Reading a minibinder interface, mutation by mutation

The target is a TauD/TfdA-like domain-containing protein from Dikarya: MPSADPIPATVHSTIVGGHEKARRQSTKPLVYSGSLDSFKQNDFTPSIGREIPGLQIEKILTSPDADRLIRDLAITVSERGVVFLRNQDVSVHPLIALGQRLSTLTGSPSSSGLHIHPITEAGSDLGDQISVINSVKQKKGAAPAIDPLTKPSKFSSNGWHADITFEPVPSDYAILKIHTLPDSGGDTLWASGYEIYNRLSPATAKYLEGLTAIHDGNFFNPIAQRLGHPLRTEPRGSELNQGSNLQAVHPVIRTNPVTGWKSVFVNKAFTKRIVELTKDESDVILGYLFNLVALNHDNQVRFKWSKNDVAIWDNRSNWHTATYDHNEVRIGDRVVSLGDAPYLDSASVGRKEGLERREKRNGKEEKELVIREKQETPTAELK

The starting binder has 64 residues and three helices: MSDEEIREELREFFDDTDNSDEPFNFYNFMMSTFQFFMMNDVDEGSPKFEDFLDESDDFIERRR

In silico complex, binder last:
Amino acid sequence: MPSADPIPATVHSTIVGGHEKARRQSTKPLVYSGSLDSFKQNDFTPSIGREIPGLQIEKILTSPDADRLIRDLAITVSERGVVFLRNQDVSVHPLIALGQRLSTLTGSPSSSGLHIHPITEAGSDLGDQISVINSVKQKKGAAPAIDPLTKPSKFSSNGWHADITFEPVPSDYAILKIHTLPDSGGDTLWASGYEIYNRLSPATAKYLEGLTAIHDGNFFNPIAQRLGHPLRTEPRGSELNQGSNLQAVHPVIRTNPVTGWKSVFVNKAFTKRIVELTKDESDVILGYLFNLVALNHDNQVRFKWSKNDVAIWDNRSNWHTATYDHNEVRIGDRVVSLGDAPYLDSASVGRKEGLERREKRNGKEEKELVIREKQETPTAELK
Amino acid sequence: MSDEEIREELREFFDDTDNSDEPFNFYNFMMSTFQFFMMNDVDEGSPKFEDFLDESDDFIERRR
């Protein structure tokens, strides 16, 4: 008879995946230090999304306590998936600086910098590390090519993705500031990979752990070639992110190195095949995982932008999608930082278990502090 | 999606780009292409993808 007892927490970890040159030395989760506690923070949902309306990027970048504030912000982003900051009237320079520091202060390999997208043109006025997100402006009488309200055969759920997963070293953090907005519409949604992992049965989670998938962005190549604009083949923020073959193999389940939590890491835009499965098996499994992202509304947060709002998200453990419900001008600036080559640490756990373990540790430490305080208090007064 | 339906979607995509008041911007065109592929389930190597490439050849000739 198999034992019903839980397996002890002392089982040695095994790392699956993760190119050695793009992997951090320590796999210990980071610990929030409390530096953001003076800010009001509002959770949008129990599992995903938080706003910090009083936080100003330029103030924290120039603070004497900048390192601690930025590190805690990054930890908060990784735990909450996405953090929203209101009314950031800043140029692109502070966004670039913040992107670099979110990654470096959370222990990303020194070889990982800010991403330069393969389609980035040389000599951009804003530099190679800013992506301008610009909706196609509406022409008189023209309908957008992707208008689900007038062409109901399209599903807006097709837009769920994570950025740049075709790179061997994909993103850890992304920052988007929207400064030009339509009168209505243009919301963005995020979904939590931690919650998707927690919704798998233990049998399905165990099955998926150790599987890998191909992420592919090579569709850019023939179009860029036709336009006479070669893709950037020089390193794109990591020495591993180079060349014209925009393909990488990543674990289906990965460990987020900041939280230590397991997350599902596939997306419809770039994930083409689970390597270890037949095509038919892969299509069924990926289809199921994509549905877990798109169909679980209580695992999503929808954000209505105001001018100069900033969203910062952890691209390792979250998907996002635009909405396609307007035909007006919408403009923003995006910075993407690079993290680790994705890996799975077999000793890591899902977020639910991770939070339960943290709660038990905090309760134990609180009891020990109370015991020490009683031992230091004179007991003669009790008689 | 029928062959006629995909060709109409492609015509609308390239007509929007052709008729834009803004100067051509390579980055924005490629990101619009990525968005178009996501929303229309266009896989690399599929008939839809090949039709896109054929229409892009016509688009490029018009801009020369």

The target's site combines nonpolar side chains (I119, F219, F220, I223, A224, L227, A269, F270) with charged ones (K137, K151, K154, R226, K268, K272) and polar groups such as N158 and Y324. All structures and outcomes here come from comparing computed models, and none is measured. Each candidate is judged against the baseline, the best design so far, and mutated positions always belong to the binder.

1. Problem: I60, in helix 3, rests against the target's R226 and L227. What follows from I to D at position 60? Solution: The candidate scores far below the baseline and is dropped. The model no longer places the binder with confidence. A short, charged side chain probably cannot replace isoleucine's nonpolar contact, even with an arginine nearby.

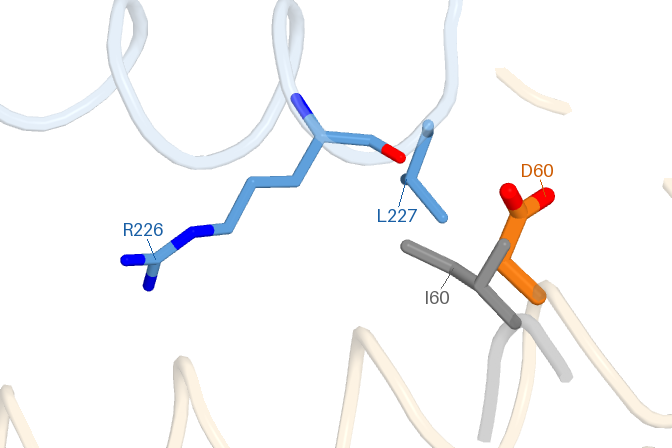
I to D at position 60 beside R226 and L227, with the old side chain gray, the new one orange and target residues blue. The close-ups each come from a single predicted structure, whose polar contacts are dashed; the text follows the consensus of the predictions, so the two can differ.

2. Problem: N28 grazes the target's N134, M39 packs against S156, N158 and Y324, and D57 forms a salt bridge with R226. How do N to E at position 28, M to R at position 39 and D to E at position 57 fare together? Solution: The set is predicted to be deleterious and is discarded. E28 gains a hydrogen bond to N134 and E57 keeps the salt bridge, but R39 retains only a backbone hydrogen bond to N158. The binder's D41 also loses its bond to N158. Lost methionine packing is a plausible cause, though it is not isolated.

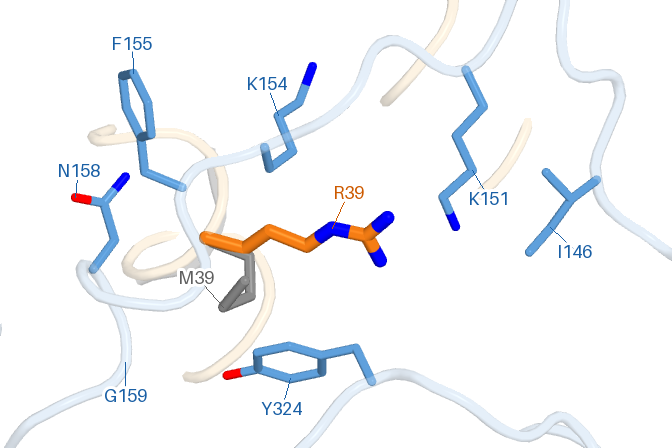
M to R at position 39, near target residues including F155, N158 and Y324.

3. Problem: D21, in the loop before helix 2, has no lasting target contact. What does D to P at position 21 do? Solution: It scores above the baseline and is carried forward. P21 makes no lasting contact either, so the contacts do not explain the gain. Proline may help by restricting the loop's shape.

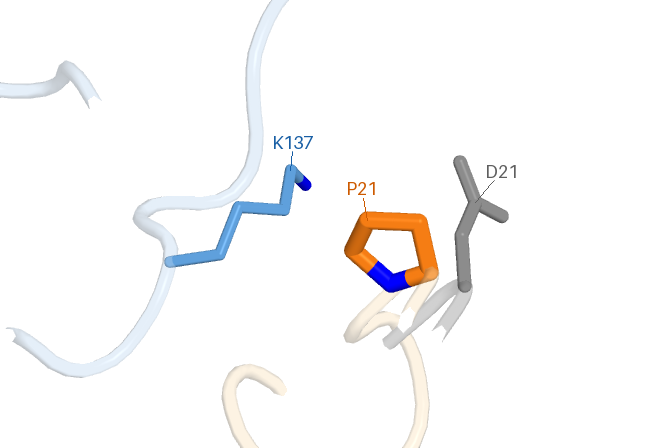
D to P at position 21, shown with the target's K137.

4. Problem: E12 and D16, in helix 1, form salt bridges with the target's K151 and K139. Y27, in helix 2, contacts I119 and hydrogen-bonds to S131. What comes of E to N at position 12, D to E at position 16 and Y to I at position 27? Solution: This candidate scores below the baseline, which stays. Both salt bridges disappear, as does one from the binder's E9 to K151, while I27 leans on I119 and E121. Weaker charge pairing may be responsible, but the effects cannot be separated.

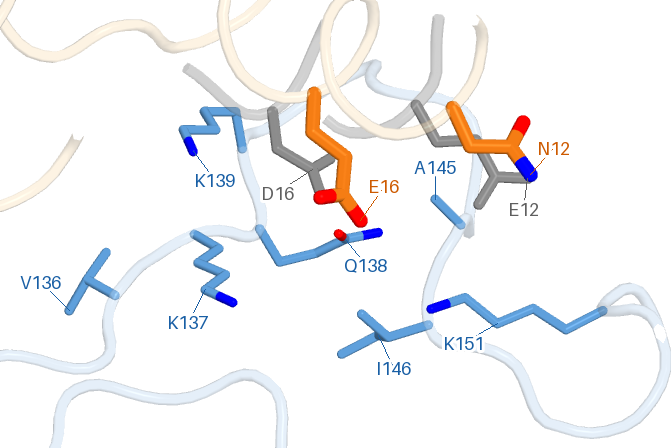
D to E at position 16 and E to N at position 12, with target residues including K137, K139 and K151.

5. Problem: L10 in helix 1 and D58 in helix 3 have no regular target contacts, and the loop residue D43 only brushes the target's K272. How do L to I at position 10, D to E at position 43 and D to A at position 58 compare with the baseline? Solution: Together they are predicted to be beneficial, and all three are kept. None of the new residues holds a steady contact here, leaving the gain unexplained.

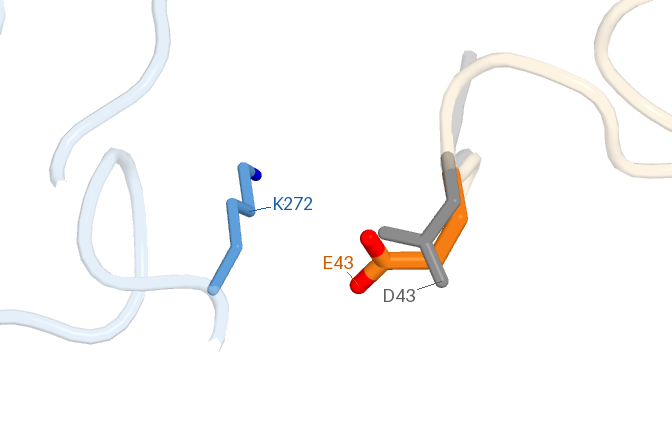
D to E at position 43, shown with the target's K272.

6. Problem: F13, in helix 1, has no persistent target contact, while F49, in helix 3, lies against the target's F219 and P222. What about F to L at position 13 with F to Y at position 49? Solution: The pair falls far below the baseline and is rejected. L13 reaches A145, and Y49 hydrogen-bonds to the backbone of F219 but leaves P222. The binder's E9 loses K154, and its F24 loses L227. The added hydroxyl may shift the packing, or the smaller leucine may unsettle the binder's fold.

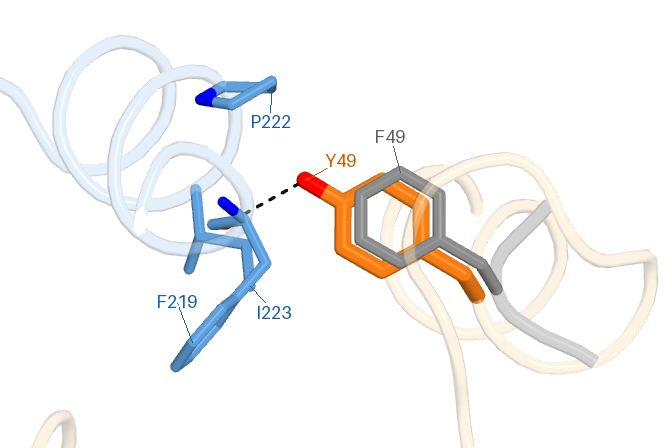
F to Y at position 49, beside the target's F219, P222 and I223.

7. Problem: E9 pairs with the target's K151 and K154, and E22 skims V136, Q138 and K140. M30, in helix 2, nestles among I119, F220, I223 and A224. What results from E to K at position 9, E to Y at position 22 and M to R at position 30? Solution: The combination is predicted to be strongly deleterious and is set aside. K9 forms no salt bridges, and Y22 settles on V136. R30 hydrogen-bonds to the backbone of I119 and H229 but abandons F220, I223 and A224. Reversing a charge near lysines and putting a charge into a nonpolar pocket are both likely costs.

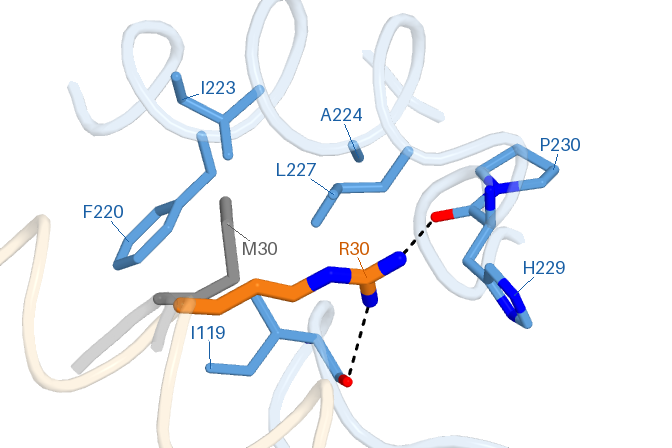
M to R at position 30, among target residues including I119, F220, I223, A224 and H229.

8. Problem: S20 hydrogen-bonds to the target's Q138 backbone and touches K139. F37, in helix 2, covers F219 and I223, and E43 has no stable contact. What is the effect of S to Q at position 20, F to K at position 37 and E to Q at position 43? Solution: The baseline stays, as the candidate scores far below it. Q20 trades the hydrogen bond for contact with K137, and Q43 barely reaches K272. K37 loses I223 and brings positive charge close to K272. Repulsion there may contribute, as may the lost loop bond.

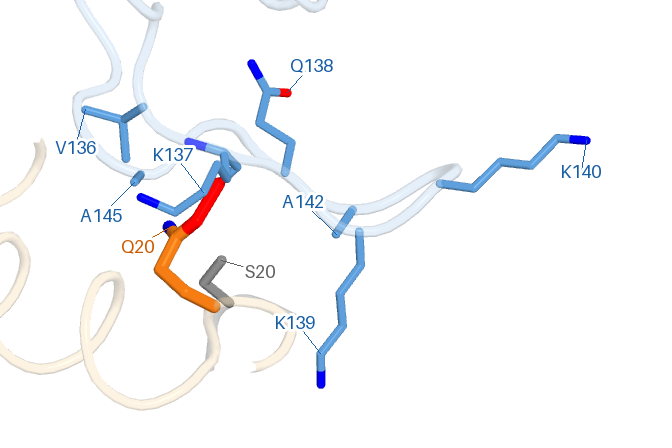
S to Q at position 20, near target residues including K137, Q138 and K139.

9. Problem: Q35, in helix 2, has no consistent target contact in this baseline. What happens with Q to H at position 35? Solution: The mutation is predicted to be neutral and is not adopted. H35 packs against and hydrogen-bonds to the target's Y324, while the binder's M39 loses S156. The gain and loss may cancel.

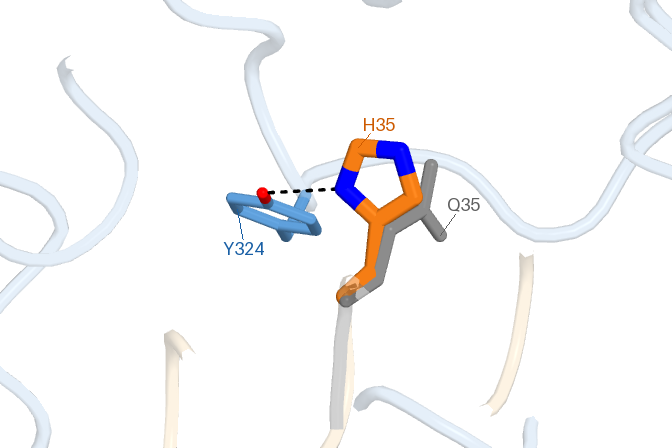
Q to H at position 35, beside the target's Y324.

10. Problem: D16 now only grazes the target's K137, K139 and P144, and F36, in helix 2, has no lasting target contact. How does D to E at position 16 fare with F to M at position 36? Solution: The pair scores far below the baseline and is discarded. Neither new residue makes a firm contact, and the binder's E9 loses K151, as in candidate 4. These small changes hardly explain the drop. F36 might support the binder's own core, but neither mutation is tested alone.

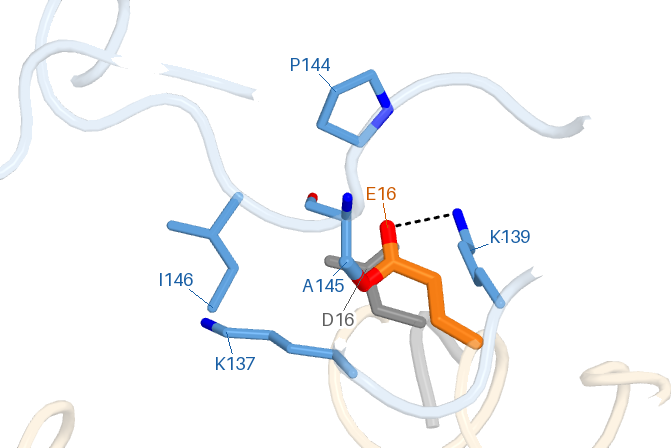
D to E at position 16, near target residues including K137, K139 and P144.

11. Problem: Y27 packs against the target's I119 and S131 and hydrogen-bonds to the latter. What does Y to Q at position 27 bring? Solution: It scores about level with the baseline, so tyrosine remains. Q27 contacts I119, T120 and E121, with hydrogen bonds to S124 and the E121 backbone. These apparently compensate for the ring and its bond to S131.

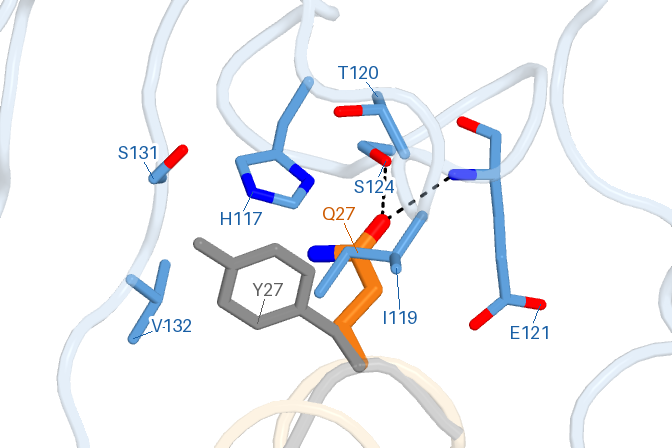
Y to Q at position 27, among target residues including I119, E121, S124 and S131.

12. Problem: S32, in helix 2, has no steady target contact, and S56, in helix 3, just brushes the target's R226. What follows from S to D at position 32 and S to T at position 56? Solution: The candidate scores above the baseline and replaces it. D32 lies against K137, and T56 against R226. An acid near lysine and threonine's extra methyl group could each help, though their shares are unknown.

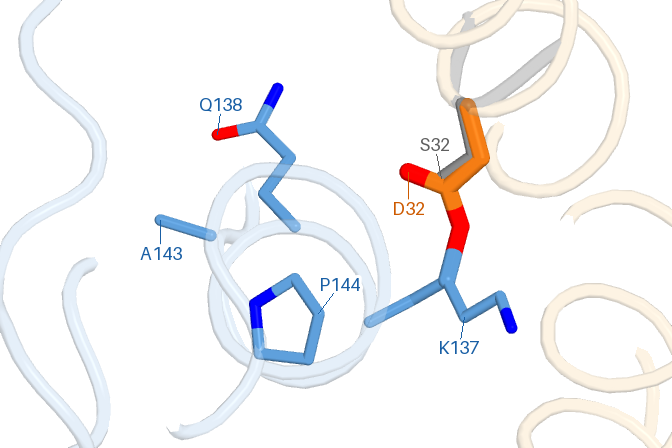
S to D at position 32, near target residues including K137 and Q138.

13. Problem: F37 still rests on the target's F219 and I223. How does F to L at position 37 fare? Solution: It is predicted to be neutral, and phenylalanine stays. L37 keeps F219, while the binder's F49 takes up contact with I223. A smaller nonpolar residue seems sufficient, which suggests that size alone does not account for the drop in candidate 8.

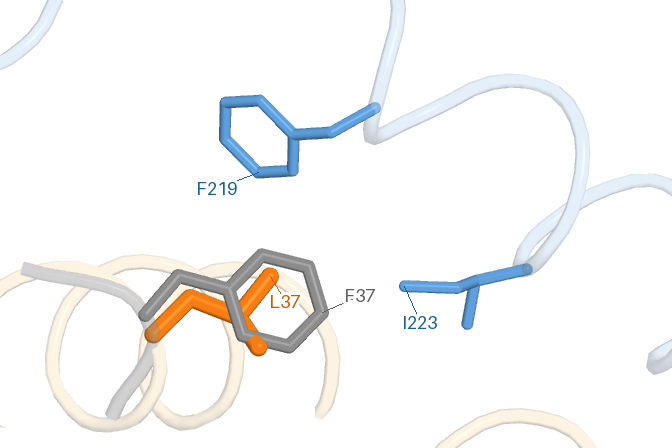
F to L at position 37, beside the target's F219 and I223.

14. Problem: In the current baseline, Q35 touches the target's Q138 and Y324. What does Q to H at position 35 do in this setting? Solution: The candidate roughly ties with the baseline and is not kept. H35 again hydrogen-bonds to Y324 but gives up Q138, and the binder's M38 gains a backbone hydrogen bond to N158. Either side chain appears to suit this spot.

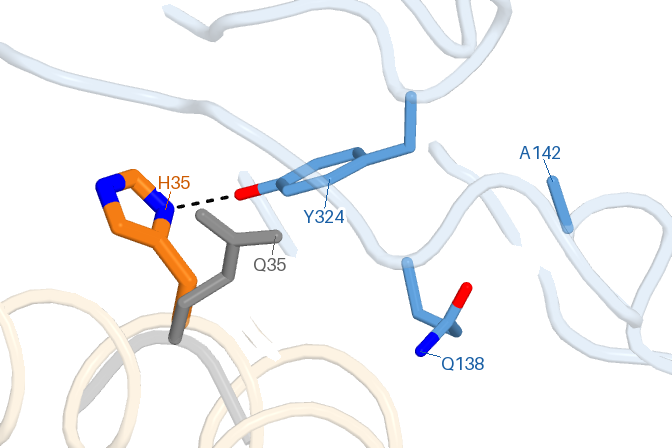
Q to H at position 35, with the target's Q138, A142 and Y324.

The best design comes from candidate 12 and carries I10, P21, D32, E43, T56 and A58. It scores far above the start, with a confidently predicted interface: MSDEEIREEIREFFDDTDNSPEPFNFYNFMMDTFQFFMMNDVEEGSPKFEDFLDETDAFIERRR

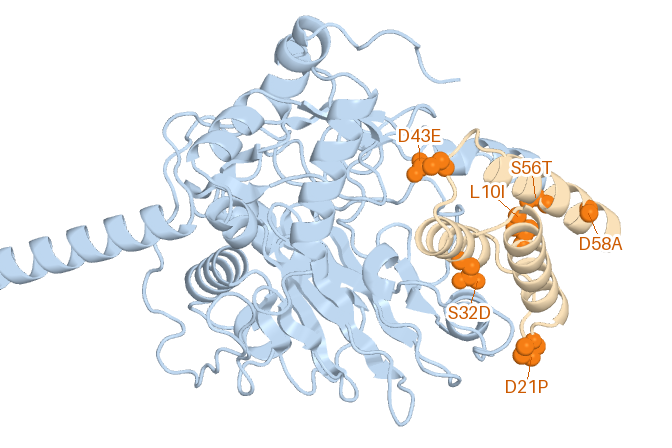
The final complex, with the target pale blue, the binder pale orange and side chains that differ from the start as orange spheres.

The predictions favor a nonpolar face on the binder's helix 2. F26, M30, F34, F37 and M38 cover the target's surface from I119 and L227 through F219, F220 and I223 to A269, while M39 reaches Y324. F26, F34 and M38 are never varied, so their role is inferred from contacts. Helix 3 extends this face through F49, F52, L53 and I60, with position 60 giving the clearest evidence for a nonpolar side chain.

Around that face, the models favor binder acids near the target's basic residues: E9 at K154, E12 at K151, D32 at K137, D41 at K268, E43 at K272 and D57 at R226. Proline suits loop position 21, and T56 adds packing on R226. There is room for Y or Q at position 27, Q or H at 35, and F or L at 37.

The predictions argue against aspartate at position 60 and, less directly because the mutations come in groups, against positive charge at 9, 30, 37 or 39. Replacing F13, F36 or F49, or lengthening D16, also calls for caution. An added hydrogen bond does not by itself signal stronger predicted binding, especially when it displaces nonpolar packing.